Side-chain changes in a minibinder against a benzoquinol methylase

The target is 2-polyprenyl-3-methyl-5-hydroxy-6-metoxy-1,4-benzoquinol methylase from the Terrabacteria group, or possibly one domain of it: MRERAAGVVELMDLPDCDPWRLDNTYRQFAVVNRVLGGWRRLYRRELLPMMTAGSGTATLLDIGSGGGDLAVMLARWAERDGLTLRITGIDPDPRAAAFASKRQPVRGVEFRQAHSGDLVQEGRTYDAVISNHVLHHLSADELQQLLAHSQILAAQKALHNDLRRSPIAYALFGVAALPFPRSYIRADGLTSIRRSYTPPELAAIAPPGWTVERSTTFHQVLAWRRN

The starting design is an 83-residue minibinder: GEIERMIDAALRLLRIIMRYLYRRLPDPSPANVREIRRPIQPIFELYAAFLEEQGASPRQLREFERRYERLFRRMEREYLRRR

The site is largely hydrophobic. Binder helix 1 lays L13, I17, Y20, L21 and R24 along the target stretch from I168 to P179. Binder helix 2 sets I43, Y47 and F50 against target A176 and the loop from P179 to P181, while its L46 reaches another target helix carrying V31, V32, V35 and L36.

All structures and binding outcomes here are computed, and none has been checked by experiment. Each design is made from the best one so far, called the template, and compared with it.

Does binding to the target get worse or better with I17A?

Prediction: Better, most likely. Isoleucine rests against target V175 and A176, whereas alanine only grazes L172 and V175. The smaller side chain may let its neighbours settle closer, since binder P39 now meets target L172 and binder Y47 gains a hydrogen bond to the backbone of target V175. I17A enters the template.

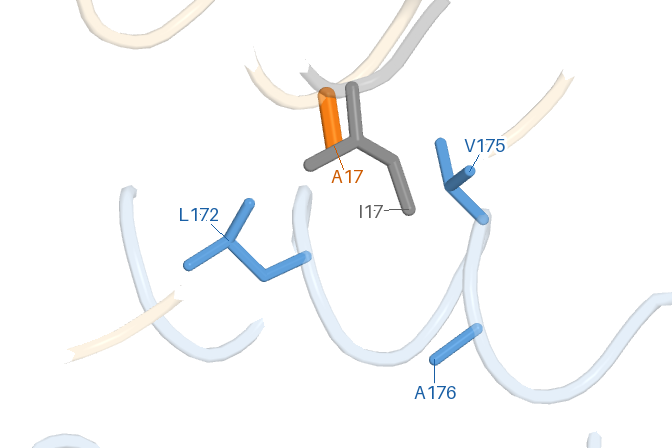
I17A, with the old side chain in gray, the new one in orange, and target L172, V175 and A176 in blue. The close-ups each come from a single predicted structure, whose polar contacts are dashed; the description keeps to bonds found in a majority of the models.

Is F50R likely to make the binder stickier toward the target?

Prediction: Yes, likely much stickier. Both side chains lie against target F180, so the contacts alone do not explain the gain. Arginine may suit this loop because it offers a long aliphatic stem along with a tip that can donate hydrogen bonds. The template now carries I17A/F50R.

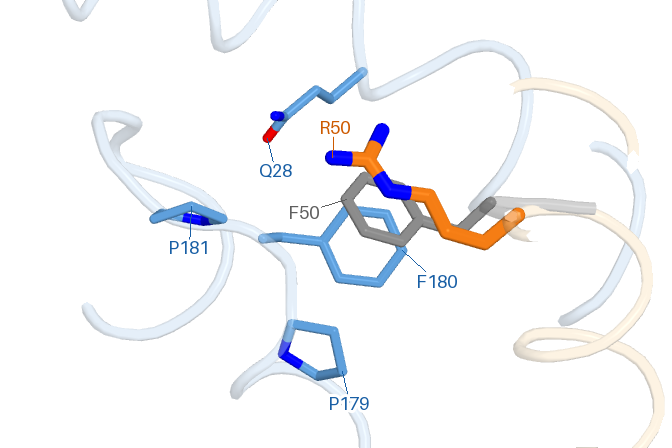
F50R beside target Q28, P179, F180 and P181.

Is L21F/L46V deleterious to binding of the target?

Prediction: Yes, severely deleterious. In the template, binder L21 covers target L172, and binder L46 nestles among target V31, V32, V35, L36 and F180. With one enlarged and the other shortened, the binder cannot be placed reliably, and this design alone cannot tell us which change is responsible.

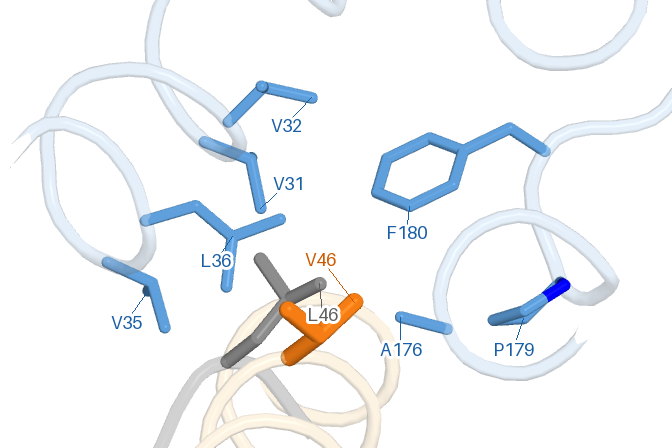
L46V with target V31, V32, V35, L36 and F180.

Tighter or looser binding after L46F?

Prediction: Far looser. Again no dependable bound arrangement emerges. Phenylalanine is hydrophobic too, so the likely difficulty is shape: a broad, rigid ring may not fit where leucine sits between the target helix and F180.

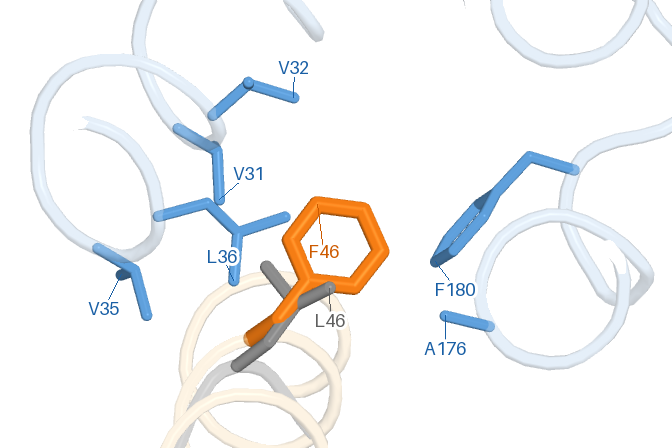
L46F among target V31, V32, V35, L36 and F180.

Does L21V/Y47M leave binding intact?

Prediction: No, it greatly impairs binding, and the binder's position becomes uncertain. Binder Y47 normally lies on target A176 and P179 and hydrogen-bonds to the backbone of V175 and A176. Methionine lacks the hydroxyl for such bonds, a plausible cost, although the shorter valine facing target L172 could also contribute.

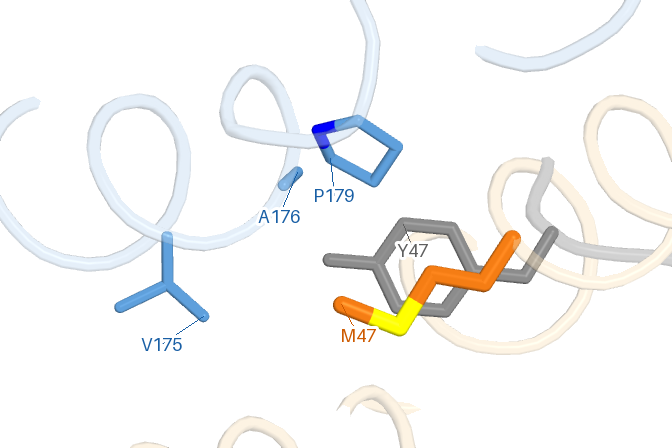
Y47M near target V175, A176 and P179.

Would L21F alone leave the binder holding the target any differently from the template?

Prediction: Yes, much more weakly. The ring fails to keep leucine's contact with target L172, and binder R24 comes off target I168. A new contact between binder L46 and target A176 does not compensate. This change is therefore enough for a large loss, which leaves the effect of L46V alone unknown.

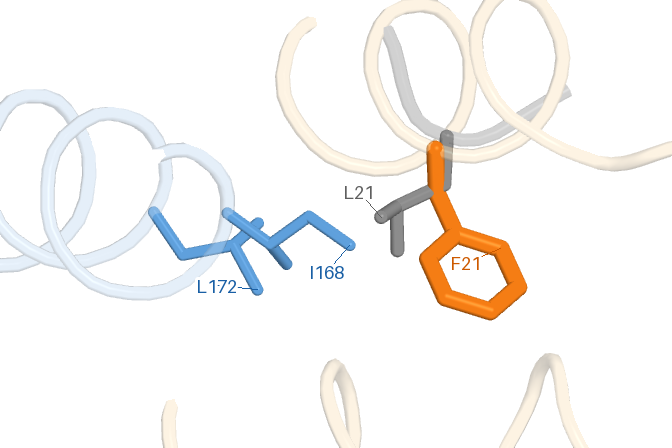
L21F with target I168 and L172.

Can you tell whether binding gets worse or better with I43L?

Prediction: Worse, most likely. This helix 2 isoleucine touches target L172 and A176. Leucine keeps A176 but trades L172 for F218. The two side chains are the same size, so the position of the branch probably matters.

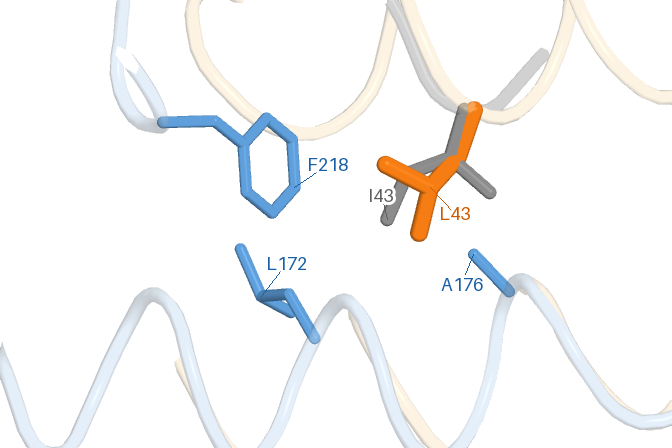
I43L beside target L172, A176 and F218.

Is A10L/R50Q likely to make the binder stickier?

Prediction: No, likely far less sticky. Binder L10 reaches target P179, where alanine has no lasting contact, and binder Q50 still leans on target F180. The contacts do not account for the loss. Giving up arginine's length and charge is a possible cause, but the two changes are not separated here.

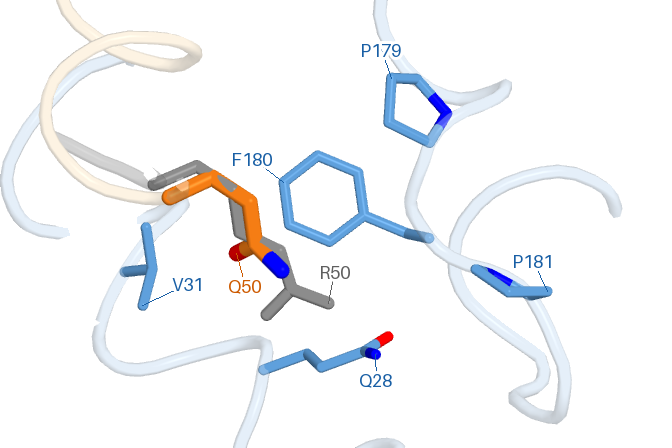
R50Q with target Q28, V31, P179, F180 and P181.

Is L13V/E53F deleterious to binding?

Prediction: Yes, strongly deleterious. Binder L13 spans target V175, L178 and P179, while valine reaches only V175. Binder F53 presses on target V31, which glutamate merely brushes, and binder R50 adds contact with target P179. The shorter reach at 13 may outweigh these additions, or replacing the glutamate may carry its own cost.

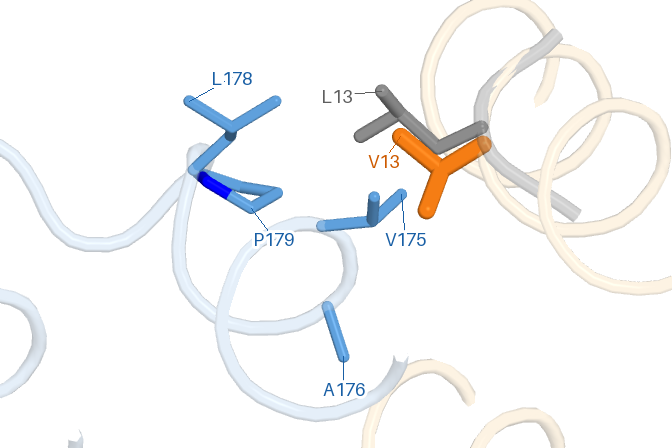
L13V near target V175, A176, L178 and P179.

Should we expect tighter or looser binding after R50E?

Prediction: Much looser. Arginine lies against target F180, but with glutamate there is no trustworthy complex to inspect. A shorter, negative side chain that cannot donate hydrogen bonds may be a poor partner for the backbone carbonyls of this loop.

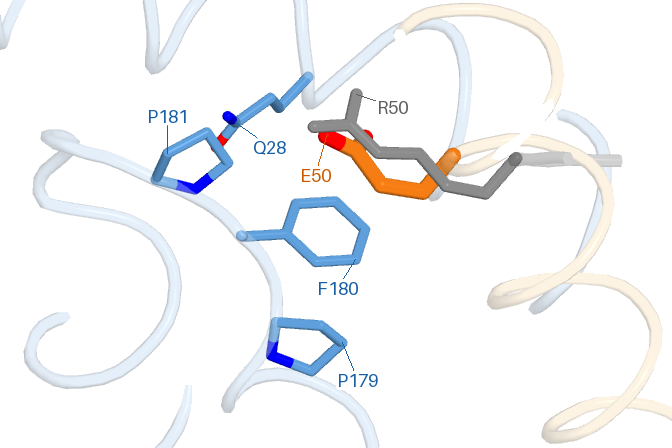
R50E beside target Q28, P179, F180 and P181.

Does A17Q leave binding intact?

Prediction: No, it impairs binding badly. Glutamine makes fuller contact than alanine, meeting target L172, V175 and A176. Yet binder I43 loses target L172, and binder Y47 loses its hydrogen bond to the backbone of target V175. Bulk at 17 seems to hold more useful neighbours away from the surface.

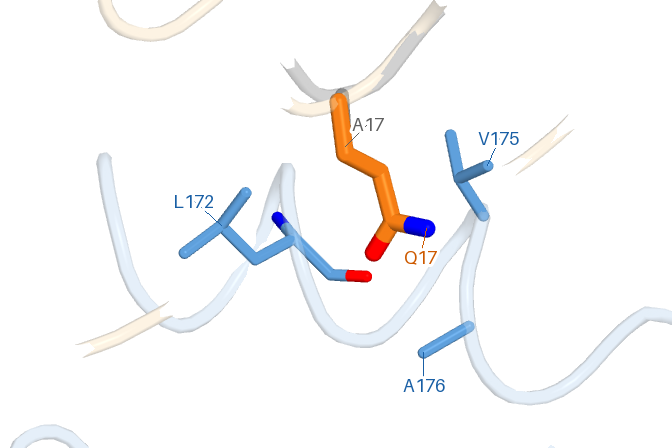
A17Q with target L172, V175 and A176.

Would P42M/Y47H bind the target any differently from the template?

Prediction: Yes, far more weakly. Binder P42 only skims target V35 and L36, whereas methionine lies on L36, T216 and F218. Binder I16, Y20 and R50 also gain contacts. Histidine at 47 keeps target P179 and the backbone bond to A176, but gives up the bond to V175 and the packing against A176. That may be the damage, though methionine cannot be cleared.

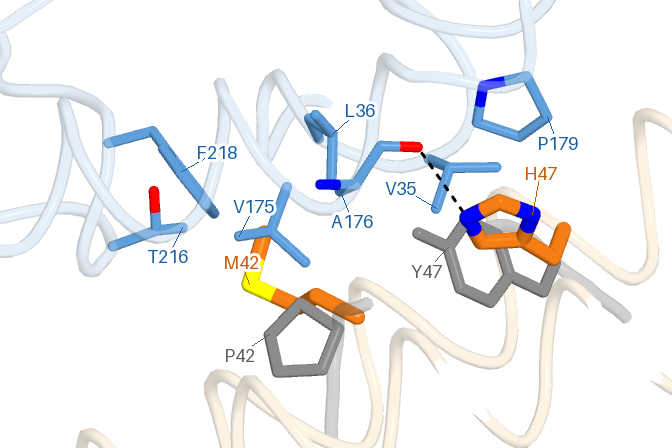
P42M/Y47H with target V35, L36, V175, A176, P179, T216 and F218.

Does binding get worse or better with A17G?

Prediction: Worse, most likely. Glycine retains a faint touch on target L172 and loses the one on V175, although binder E53 gains contact with target V31. Alanine's methyl group probably fills a small space, and it also favors a helix more than flexible glycine does.

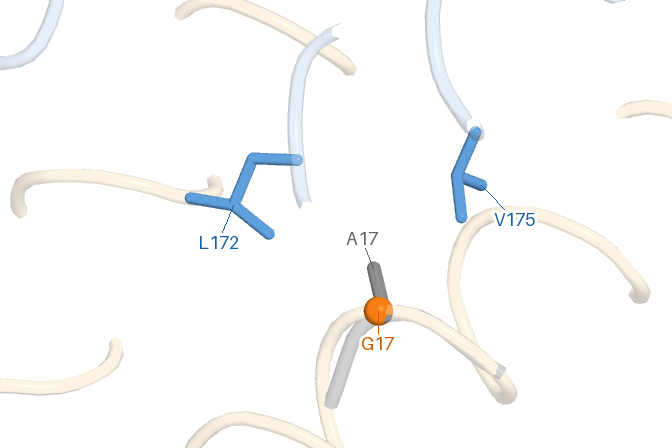
A17G beside target L172 and V175.

Is L13S likely to make the binder stickier toward the target?

Prediction: No, likely less sticky. Serine hardly reaches target V175, L178 and P179, all of which leucine covers. A small polar group presumably leaves this hydrophobic patch poorly buried.

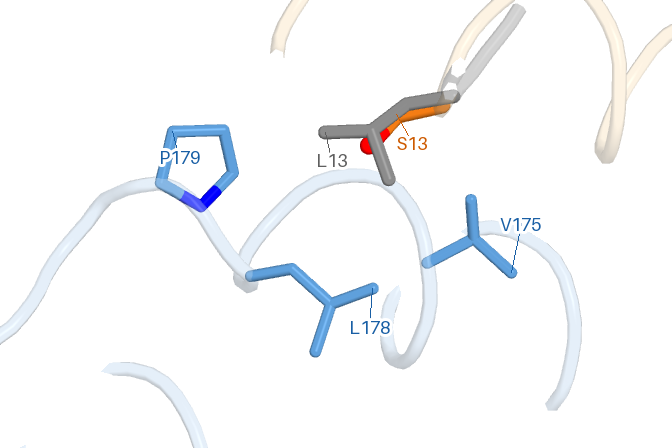
L13S with target V175, L178 and P179.

Is A10L/P42E deleterious to binding of the target?

Prediction: No, it is advantageous. Binder L10 again picks up target P179. In place of proline's glancing contact with target V35 and L36, binder E42 lies along target T216 and T217 and hydrogen-bonds to both the backbone and side chain of T217, good partners for a carboxylate. Binder I16 and Y20 also gain target V175 and I168, respectively. Neither change is tested alone, so the credit goes to the pair, and both join the template.

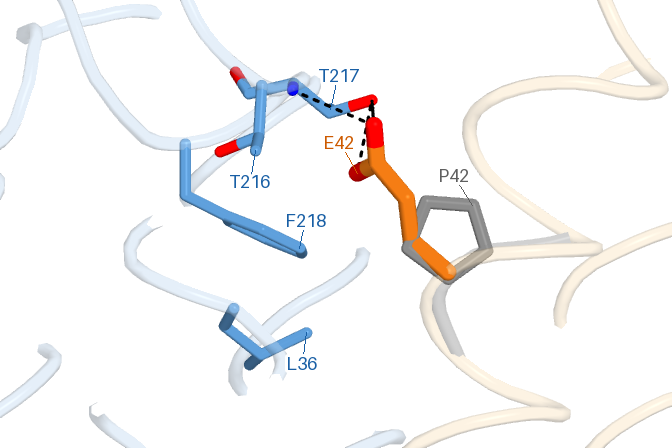
P42E near target L36, T216, T217 and F218.

Tighter or looser binding after L13F/L21V?

Prediction: Neither, really. Binder F13 keeps target L178 and P179 but loses V175, and binder V21 still reaches target L172. Elsewhere, binder L46 gains target A176 and binder E53 gains target V31, while binder I16 leaves target V175 and binder Y47 loses its bond to the target's A176 backbone. Gains and losses appear to cancel, and the template stays as it is.

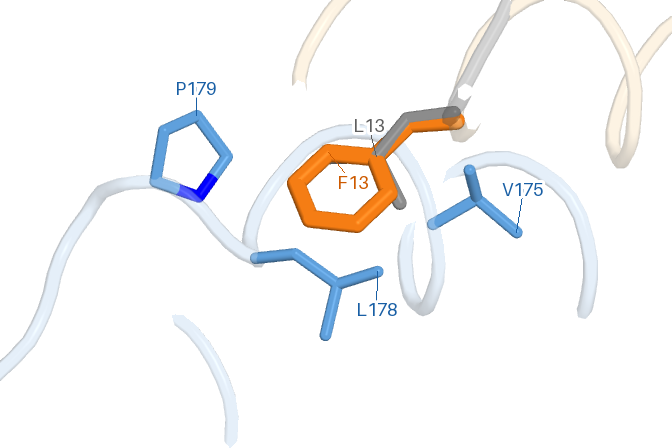
L13F beside target V175, L178 and P179.

Does R38K/L46Y leave binding intact?

Prediction: No, it impairs binding severely. Binder R38 sits near the like charge of target R214, while lysine makes no stable contact. Tyrosine at 46 keeps target V31, L36 and F180 but loses V32 and V35. The binder shifts, taking its R24 off target I168, undoing the packing of its E42 on target T217, and breaking a hydrogen bond from its R50 to the backbone of target P179. Given L46F, the ring is the likelier cause.

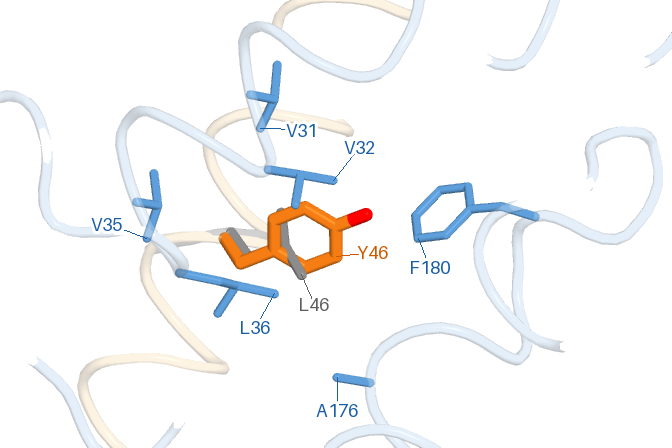
L46Y among target V31, V32, V35, L36 and F180.

The best design overall carries A10L/I17A/P42E/F50R. It is predicted to bind far better than the start, with a confidently modelled interface: GEIERMIDALLRLLRIAMRYLYRRLPDPSPANVREIRRPIQEIFELYAARLEEQGASPRQLREFERRYERLFRRMEREYLRRR

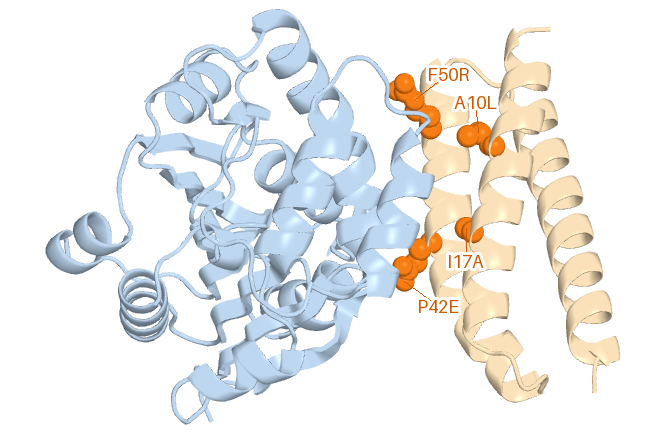
The whole final complex, with the target in pale blue, the binder in pale orange, and side chains that differ from the start as orange spheres.

What, then, does this target want from a binder? Along binder helix 1, the predictions favor hydrophobic side chains of the proper size. Position 13 needs the reach to cover target L178 and P179, and leucine at 21 suits target L172, with F13 and V21 tolerated together. Between them, alanine at 17 does better than glycine, isoleucine or glutamine.

Along binder helix 2, they favor I43 against target L172 and A176, and L46 among target V31, V32, V35, L36 and F180. Around this core they favor side chains that hydrogen-bond to the target backbone: binder Y47 to V175 and A176, binder R50 to P179, and binder E42, introduced together with L10, to T217.

The predictions argue against aromatic rings at binder position 46, phenylalanine at 21, leucine at 43, serine at 13, glutamate at 50 and bulk at 17. Extra contact is not expected to help when it displaces the neighbours that carry the interface.